The site considered here, on a SUKH-3 domain-containing protein from Streptomyces, mixes tryptophan and isoleucine side chains with loops bearing proline, glycine and charged residues. A binder must cover the nonpolar surface without stranding polar groups away from water. All structures and effects on binding described here are model predictions, untested at the bench.

The target sequence, possibly one domain of the protein: MEVGSNSFWGAEPAVRASLEAAGWDPERRVDTSRWVGMLEERGFRLNPLALRIWENLGGLRIRSSPVRDPQSSLYVDPVDACIDAPEESEELADLYGASFSPLGMWSIQHRSWISESGRVLAIGPGIVWELGTSFPEVLHFVVIGGRPARVLSGGRRQDGPK

The starting design, a 65-residue minibinder: MTLREQIKLLMENAEKFKKEFERYGGKVNKKKALEIAKKVLGIEEKELDDPNKFYFFFYNYMQSL

Predicted starting complex, target first:
Amino acid sequence: MEVGSNSFWGAEPAVRASLEAAGWDPERRVDTSRWVGMLEERGFRLNPLALRIWENLGGLRIRSSPVRDPQSSLYVDPVDACIDAPEESEELADLYGASFSPLGMWSIQHRSWISESGRVLAIGPGIVWELGTSFPEVLHFVVIGGRPARVLSGGRRQDGPK
Amino acid sequence: MTLREQIKLLMENAEKFKKEFERYGGKVNKKKALEIAKKVLGIEEKELDDPNKFYFFFYNYMQSL
């Protein structure tokens, strides 16, 4: 899997337009060593996919297309979004049996976490949303929409409320 | 009223909210979402911490049902 190629996340024209409007280009690379150091010091797990995303998209706020209602965005800053919430990484690992790394903030209100496979979960009050099962799918949902976010929380149980 | 409380009430009254959501064919903007909240729960916009966050959660939750 290649990192930094616009053919990976920028293949869909509407997604590419939002990436470029946020300041992205196919050669973009940011120095993430400070983020890695800060997050490792705090005990976060940093999977290779997350590291590649930070290097290419770090610091960008990817906004939805103008016609998406409600509007959506993804701010790719794993430290700003997640460094004060290490317990959420552990909760997701316990619930889903997978390691999740910090990603950013979905629509300024949901800390978002990414697995090695590209699954993104966003945590809100009493709700866990699945934004997608691969990072291109996540970008499609954020920028274009059209598919409902999933509810994966204790607020919905198998046997339901009594 | 906090966002957590708003989400709880939305989930507890999901059928009523879904009925209203479908009455507009799923074309519910922020203004309509707030009117629905007033109709179903009797709450005014000023009682919400952040009406935009309510709208965002409302819309996504209705679409997930």
């Amino acid at each position: 899997m290649e990192v930094g190629s616009n053919s990976f996340w920028g293949a869909e024209p509407a997604v590419r337009a939002s990436l470029e409007a946020a300041g992205w280009d196919p050669e973009r690379r940011v120095d993430t060593s400070r983020w890695v150091g800060m997050l490792e010091e705090r005990g976060f797990r940093l999977n290779p996919l997350a590291l590649r995303i930070w290097e290419n998209l770090g610091g960008l706020r990817i906004r939805s297309s103008p016609v998406r209602d409600p509007q959506s965005s993804l701010y790719v800053d794993p430290v700003d979004a997640c460094i004060d919430a290490p317990e959420e990484s552990e909760e997701l690992a316990d619930l889903y049996g997978a390691s999740f790394s910090p990603l950013g903030m979905w629509s300024i209100q949901h800390r978002s976490w990414i697995s090695e496979s590209g699954r993104v979960l966003a945590i809100g009050p009493g709700i866990v949303w699945e934004l997608g099962t691969s990072f291109p799918e996540v970008l499609h949902f954020v920028v274009i929409g059209g598919r409902p976010a999933r509810v994966l929380s204790g607020g919905r149980r198998q046997d339901g409320p009594k | 009223m906090t966002l957590r409380e708003q989400i709880k009430l939305l989930m507890e009254n999901a059928e009523k909210f879904k009925k209203e959501f479908e009455r507009y064919g799923g074309k519910v903007n922020k203004k309509k979402a707030l009117e629905i909240a007033k109709k179903v729960l009797g709450i005014e916009e000023k009682e919400l911490d952040d009406p935009n966050k309510f709208y965002f959660f409302f819309y996504n939750y209705m679409q997930s049902l």

Initially, the binder's third helix supplies most of the interface. Its Y55 and Y59 lie against the target loop holding D69 and P70, while F56, F57, N60 and Y61 gather around the target's W106 and W129. From the first helix, I7 reaches target P125. Every change is made in the binder, and each mutant is compared with the parent, the best design up to that point.

## Mutant 1: position 59

Y59→R comes out behind in the prediction. The parent's tyrosine, on the third helix, rests against target P70, whereas the mutant cannot be placed on the target with confidence. Losing a ring against proline may be costly in this background, but no new contacts are available to check that.

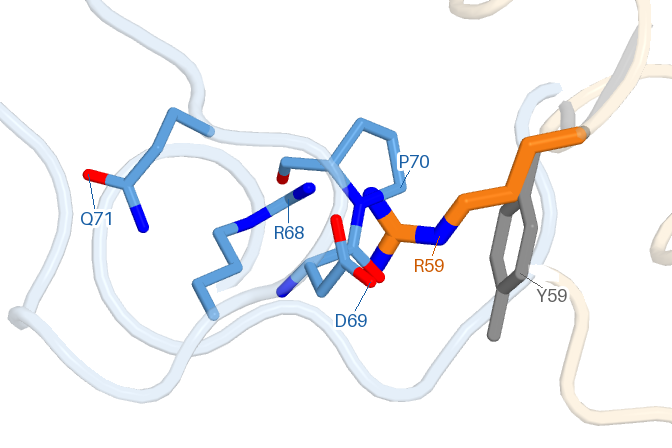
Y59→R overlaid on the parent's pose near target D69 and P70, with the old side chain gray, the new one orange and target residues blue. Throughout, dashed lines are the polar contacts of just the one model drawn; the text counts only contacts that most of the models share.

## Mutant 2: position 46

With K46→D, the design falls behind in the prediction and has no reliable pose. The change reverses a charge in a binder loop that makes no lasting contact with the target, so the interface offers no explanation.

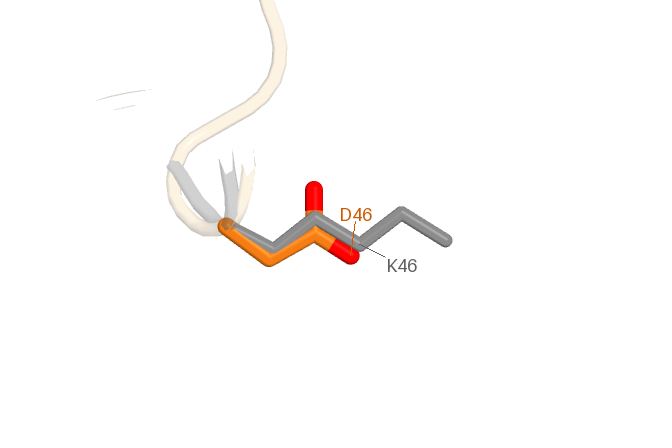
K46→D overlaid on the parent's pose, with no target residue near enough to draw.

## Mutant 3: position 60

The prediction puts N60→D behind the parent. On the third helix, N60 lies against target W106 and W129; with aspartate, the binding mode becomes uncertain. The side chains are nearly the same shape, which suggests that a negative charge is poorly accommodated between these tryptophans.

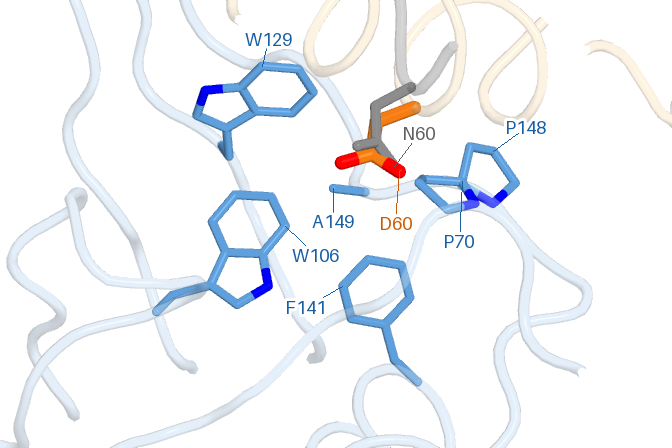
N60→D beside target W106, W129 and F141.

## Mutant 4: positions 56 and 57

F56→L and F57→L together come out behind in the prediction. In the parent's third helix, F56 touches target P70, W106, S107 and H110, and F57 covers target I127 and W129. The mutant finds no dependable pose. Leucine is still hydrophobic, so ring size or flatness probably matters at one or both positions.

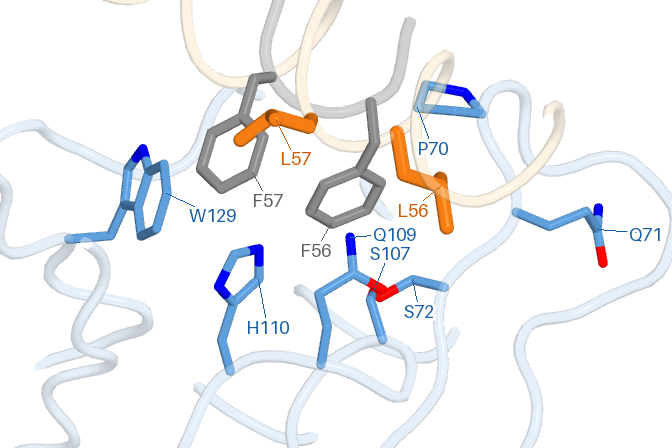
F56→L and F57→L among target P70, S107, H110 and W129.

## Mutant 5: position 57

F57→A also trails in the prediction, with its placement unresolved. A methyl group cannot span the surface of target I127 and W129 as the ring does. This single change indicates that F57 matters in its own right.

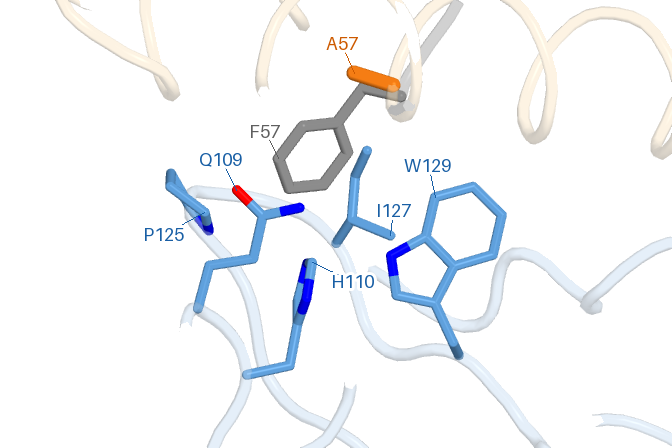
F57→A overlaid on the parent's pose near target H110, I127 and W129.

## Mutant 6: positions 61 and 64

Combining Y61→F with S64→N leaves the design behind in the prediction. Near the end of the third helix, the parent's Y61 leans on target W129, and S64 grazes target P148 and V151. The mutant has no trustworthy pose, and either the missing hydroxyl or the larger residue at 64 could be responsible.

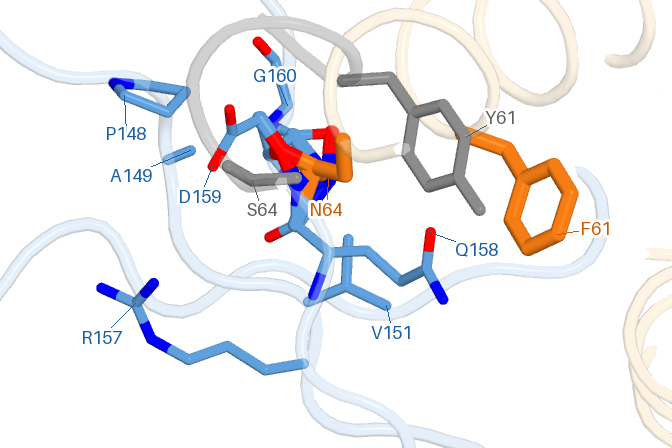
Y61→F and S64→N near target P148, V151 and Q158.

## Mutant 7: position 11

M11→F comes out far ahead in the prediction. The methionine, on the first helix, has no persistent target contact, but phenylalanine settles against target I127 and G155. Binder Y61 also gains contact with that glycine. A rigid ring suits a patch where glycine leaves the backbone accessible beside an aliphatic side chain, and it probably gives the first helix a firmer hold. This mutant becomes the parent.

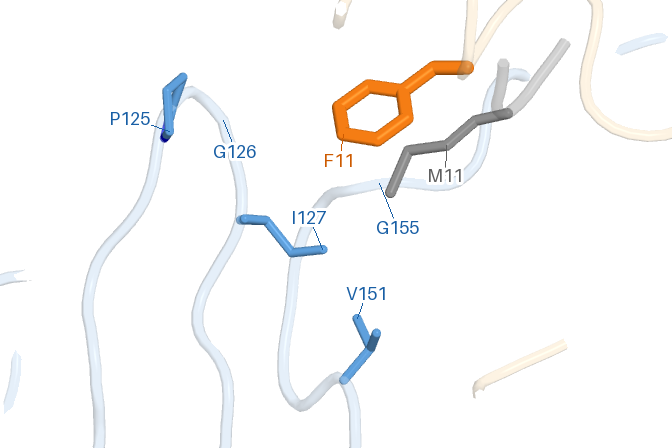
M11→F beside target G126, I127 and G155.

## Mutant 8: positions 59 and 63

Y59→R with Q63→D moves far ahead in the prediction. Where tyrosine lay against target P70, arginine keeps that contact and adds a salt bridge to target D69 and a hydrogen bond to its backbone. One turn along the third helix, Q63 rested on target P148, which aspartate only brushes. Binder F56 loses target P70, and Y61 loses target G155.

The charge pairing is a plausible source of the gain, yet Y59→R alone fell behind in mutant 1. Its value may depend on F11, D63 or both, and the present changes cannot be credited separately. Both are carried forward with F11 as the new parent.

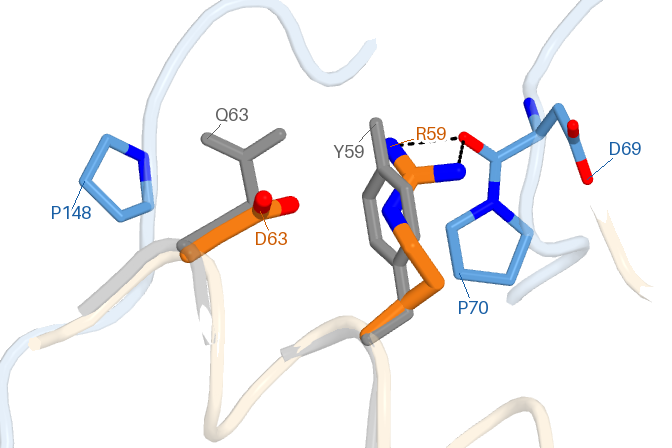
Y59→R and Q63→D with target D69, P70 and P148.

## Mutant 9: positions 4 and 44

R4→K with E44→S finishes level with the parent in the prediction. On the first helix, R4 lies against target P125, which lysine scarcely reaches; loop position 44 stays clear of the target either way. Binder F56 and Y61 regain target P70 and G155, respectively, without a net benefit. These peripheral positions appear tolerant, and neither change is kept.

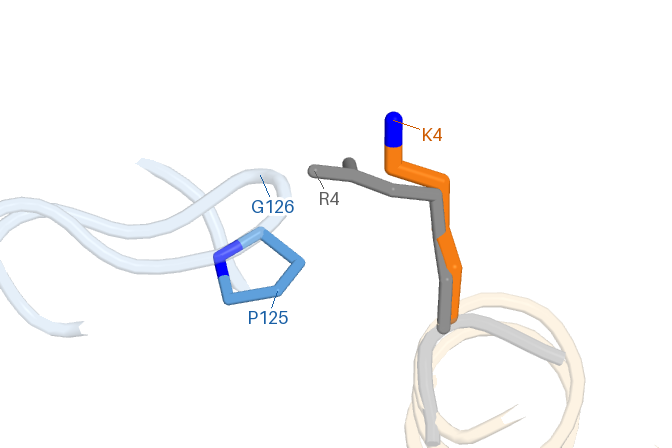
R4→K near target P125 and G126.

## Mutant 10: position 33

In the prediction, A33→F comes out behind. Neither residue at this second-helix position engages the target, and the same F56 and Y61 contacts return as in mutant 9. The interface does not explain the loss, although a bulky ring might crowd the binder's own fold.

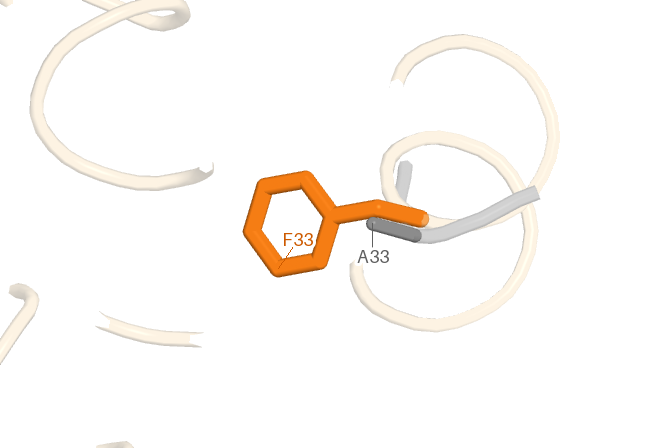
A33→F, with no target residue within drawing range.

## Mutant 11: positions 11 and 13

F11→D with N13→E drops far behind in the prediction. The parent's F11 covers target G126, I127 and G155, while aspartate only skims target G154 and R156. Position 13, also on the first helix, makes no stable contact before or after. The binder shifts: Y55 loses target D69, K53 moves from target I108 to Q109, and F56 meets target Q71. Replacing the ring with a small charged group is the likelier cause, consistent with mutant 7, though E13 may contribute.

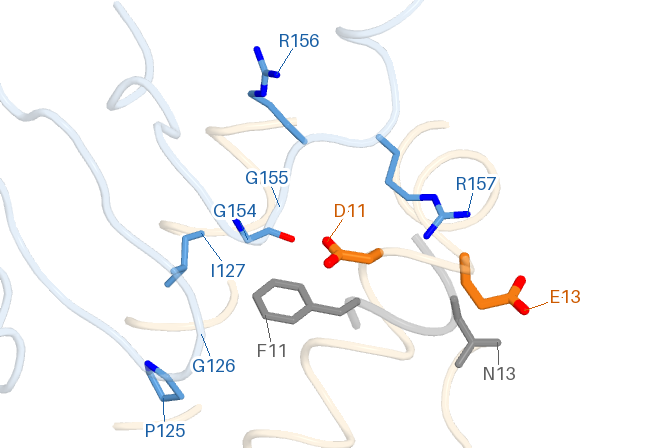
F11→D and N13→E, with target G126, I127, G155 and R156.

## Mutant 12: positions 46 and 53

The prediction shows K46→D with K53→S about even with the parent. Loop position 46 remains off the interface. On the third helix, serine retains the lysine's contact with target I108, and binder Y61 recovers target G155. A long, positive side chain thus seems unnecessary at 53. The setback from K46→D in mutant 2 does not recur in this different background. The parent is retained.

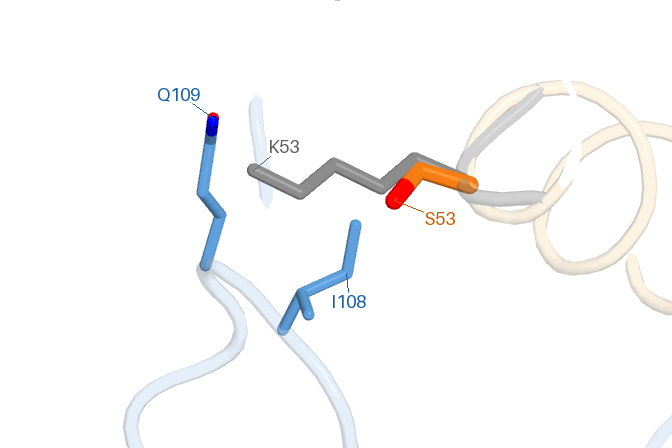
K53→S beside target I108 and Q109.

## Mutant 13: positions 57 and 61

F57→E and Y61→L put the design far behind in the prediction. The parent's F57 sits against target H110, I127 and W129; glutamate instead hydrogen-bonds to target Q109, H110 and W129. Y61 covers target I127 and W129 and hydrogen-bonds to the backbone of target R156, whereas leucine makes only glancing contact with W129.

The pose moves, bringing binder F11 onto target W129 and pulling I7 off target P125 and Y55 off its packing with target D69 and P70. The new hydrogen bonds apparently cannot compensate for the lost aromatic surface, though each change's share is unknown.

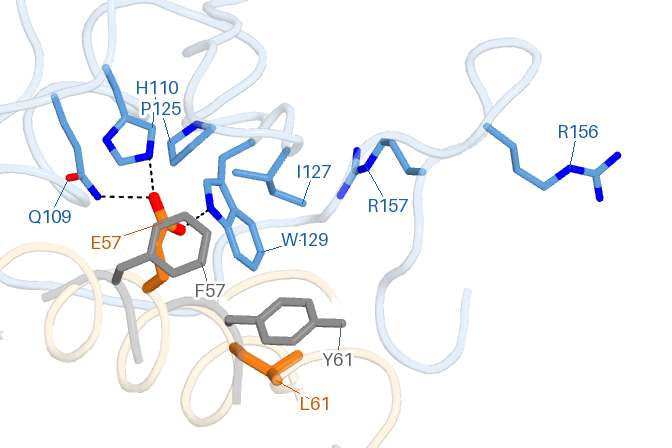
F57→E and Y61→L around target H110, I127, W129 and R156.

## Mutant 14: position 7

I7→M ends up behind in the prediction. Both side chains reach target P125 from the first helix, and binder F57 now touches that proline too. The contacts leave the decline unexplained; perhaps branched isoleucine holds its shape better than flexible methionine.

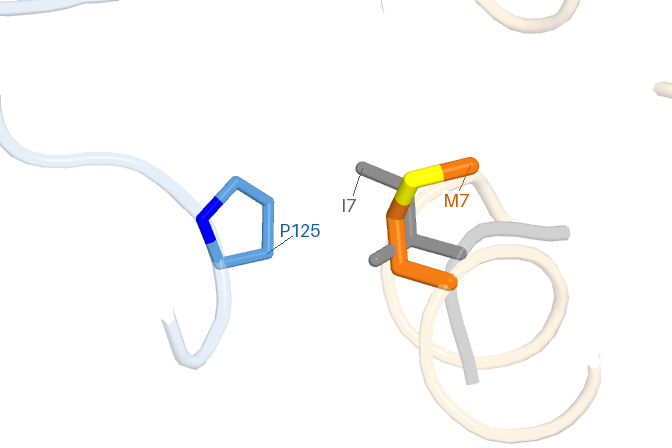
I7→M against target P125.

## Mutant 15: positions 15 and 55

Paired, E15→S and Y55→F come out far behind in the prediction, and no convincing pose emerges. The parent's E15, on the first helix, is only marginally in touch with target Q158. Y55 both hydrogen-bonds to target D69 and lies against D69 and P70. Phenylalanine keeps the ring but lacks the hydroxyl, making that hydrogen bond the likelier loss, although the changes are not separated.

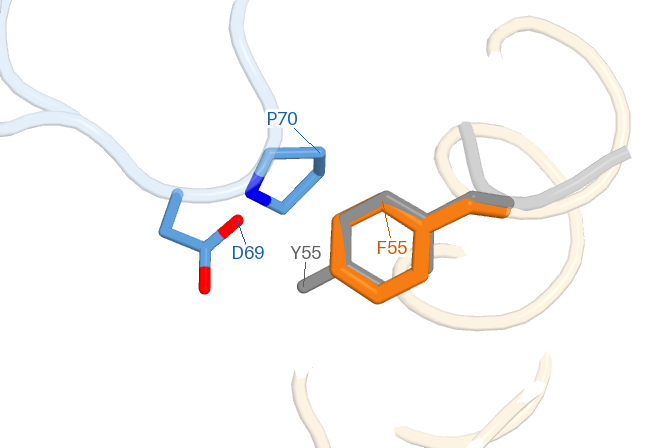
Y55→F overlaid on the parent's pose beside target D69 and P70.

## Mutant 16: position 57

F57→T lands far behind in the prediction. The parent's ring fits against target H110, I127 and W129, but the threonine mutant has no well-defined placement. Threonine is small, partly polar and a modest helix former. Together with the alanine, leucine and glutamate variants, it points to a need for a broad aromatic face here.

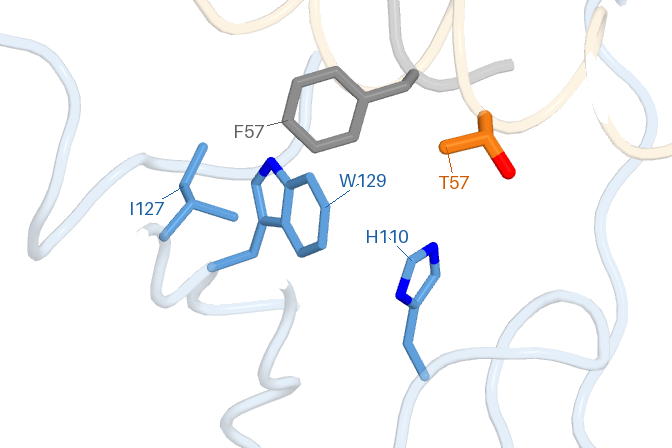
F57→T among target H110, I127 and W129.

## Mutant 17: positions 55 and 59

The prediction places Y55→F with R59→K far behind, without a credible pose. In the parent, both residues hydrogen-bond to target D69 and lie against P70, with R59 also forming the salt bridge. Lysine preserves the charge but lacks arginine's flat, multi-donor tip. Because Y55→F also occurs in mutant 15, the missing hydroxyl is a shared suspect, and lysine's own effect remains unknown.

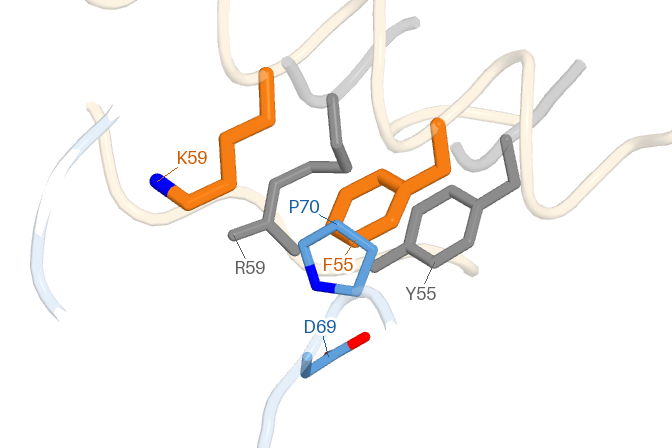
Y55→F and R59→K beside target D69 and P70.

## The resulting design and the site's preferences

The best design overall is mutant 8, which carries M11→F, Y59→R and Q63→D. It comes out far ahead of the start in the prediction, with a confidently modelled interface.

Its sequence: MTLREQIKLLFENAEKFKKEFERYGGKVNKKKALEIAKKVLGIEEKELDDPNKFYFFFRNYMDSL

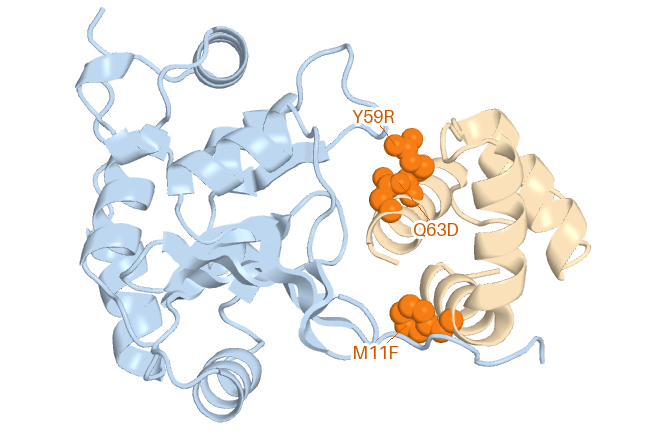
The final complex, with the target pale blue, the binder pale orange and side chains that differ from the start as orange spheres.

The predictions favor an aromatic cluster around target I127 and W129. The clearest evidence supports phenylalanine at binder position 57 and at 11, where it extends the interface to target G126 and G155. F56, against target W106, S107 and I108, and Y61, which also bonds to the target's R156 backbone, appear worth retaining, though neither is changed alone. Neutral asparagine is preferred to aspartate at 60, and isoleucine to methionine at 7.

At target D69 and P70, the predictions favor side chains that combine packing with hydrogen-bond donation: tyrosine at binder position 55 and arginine at 59, the latter only in the company of F11 and D63. Binder positions 4, 44 and 53 appear more forgiving. The changes to avoid, by these predictions, are shrinking the interface rings, placing carboxylates on the nonpolar patch, removing the Y55 hydroxyl and adding a bulky ring at binder position 33.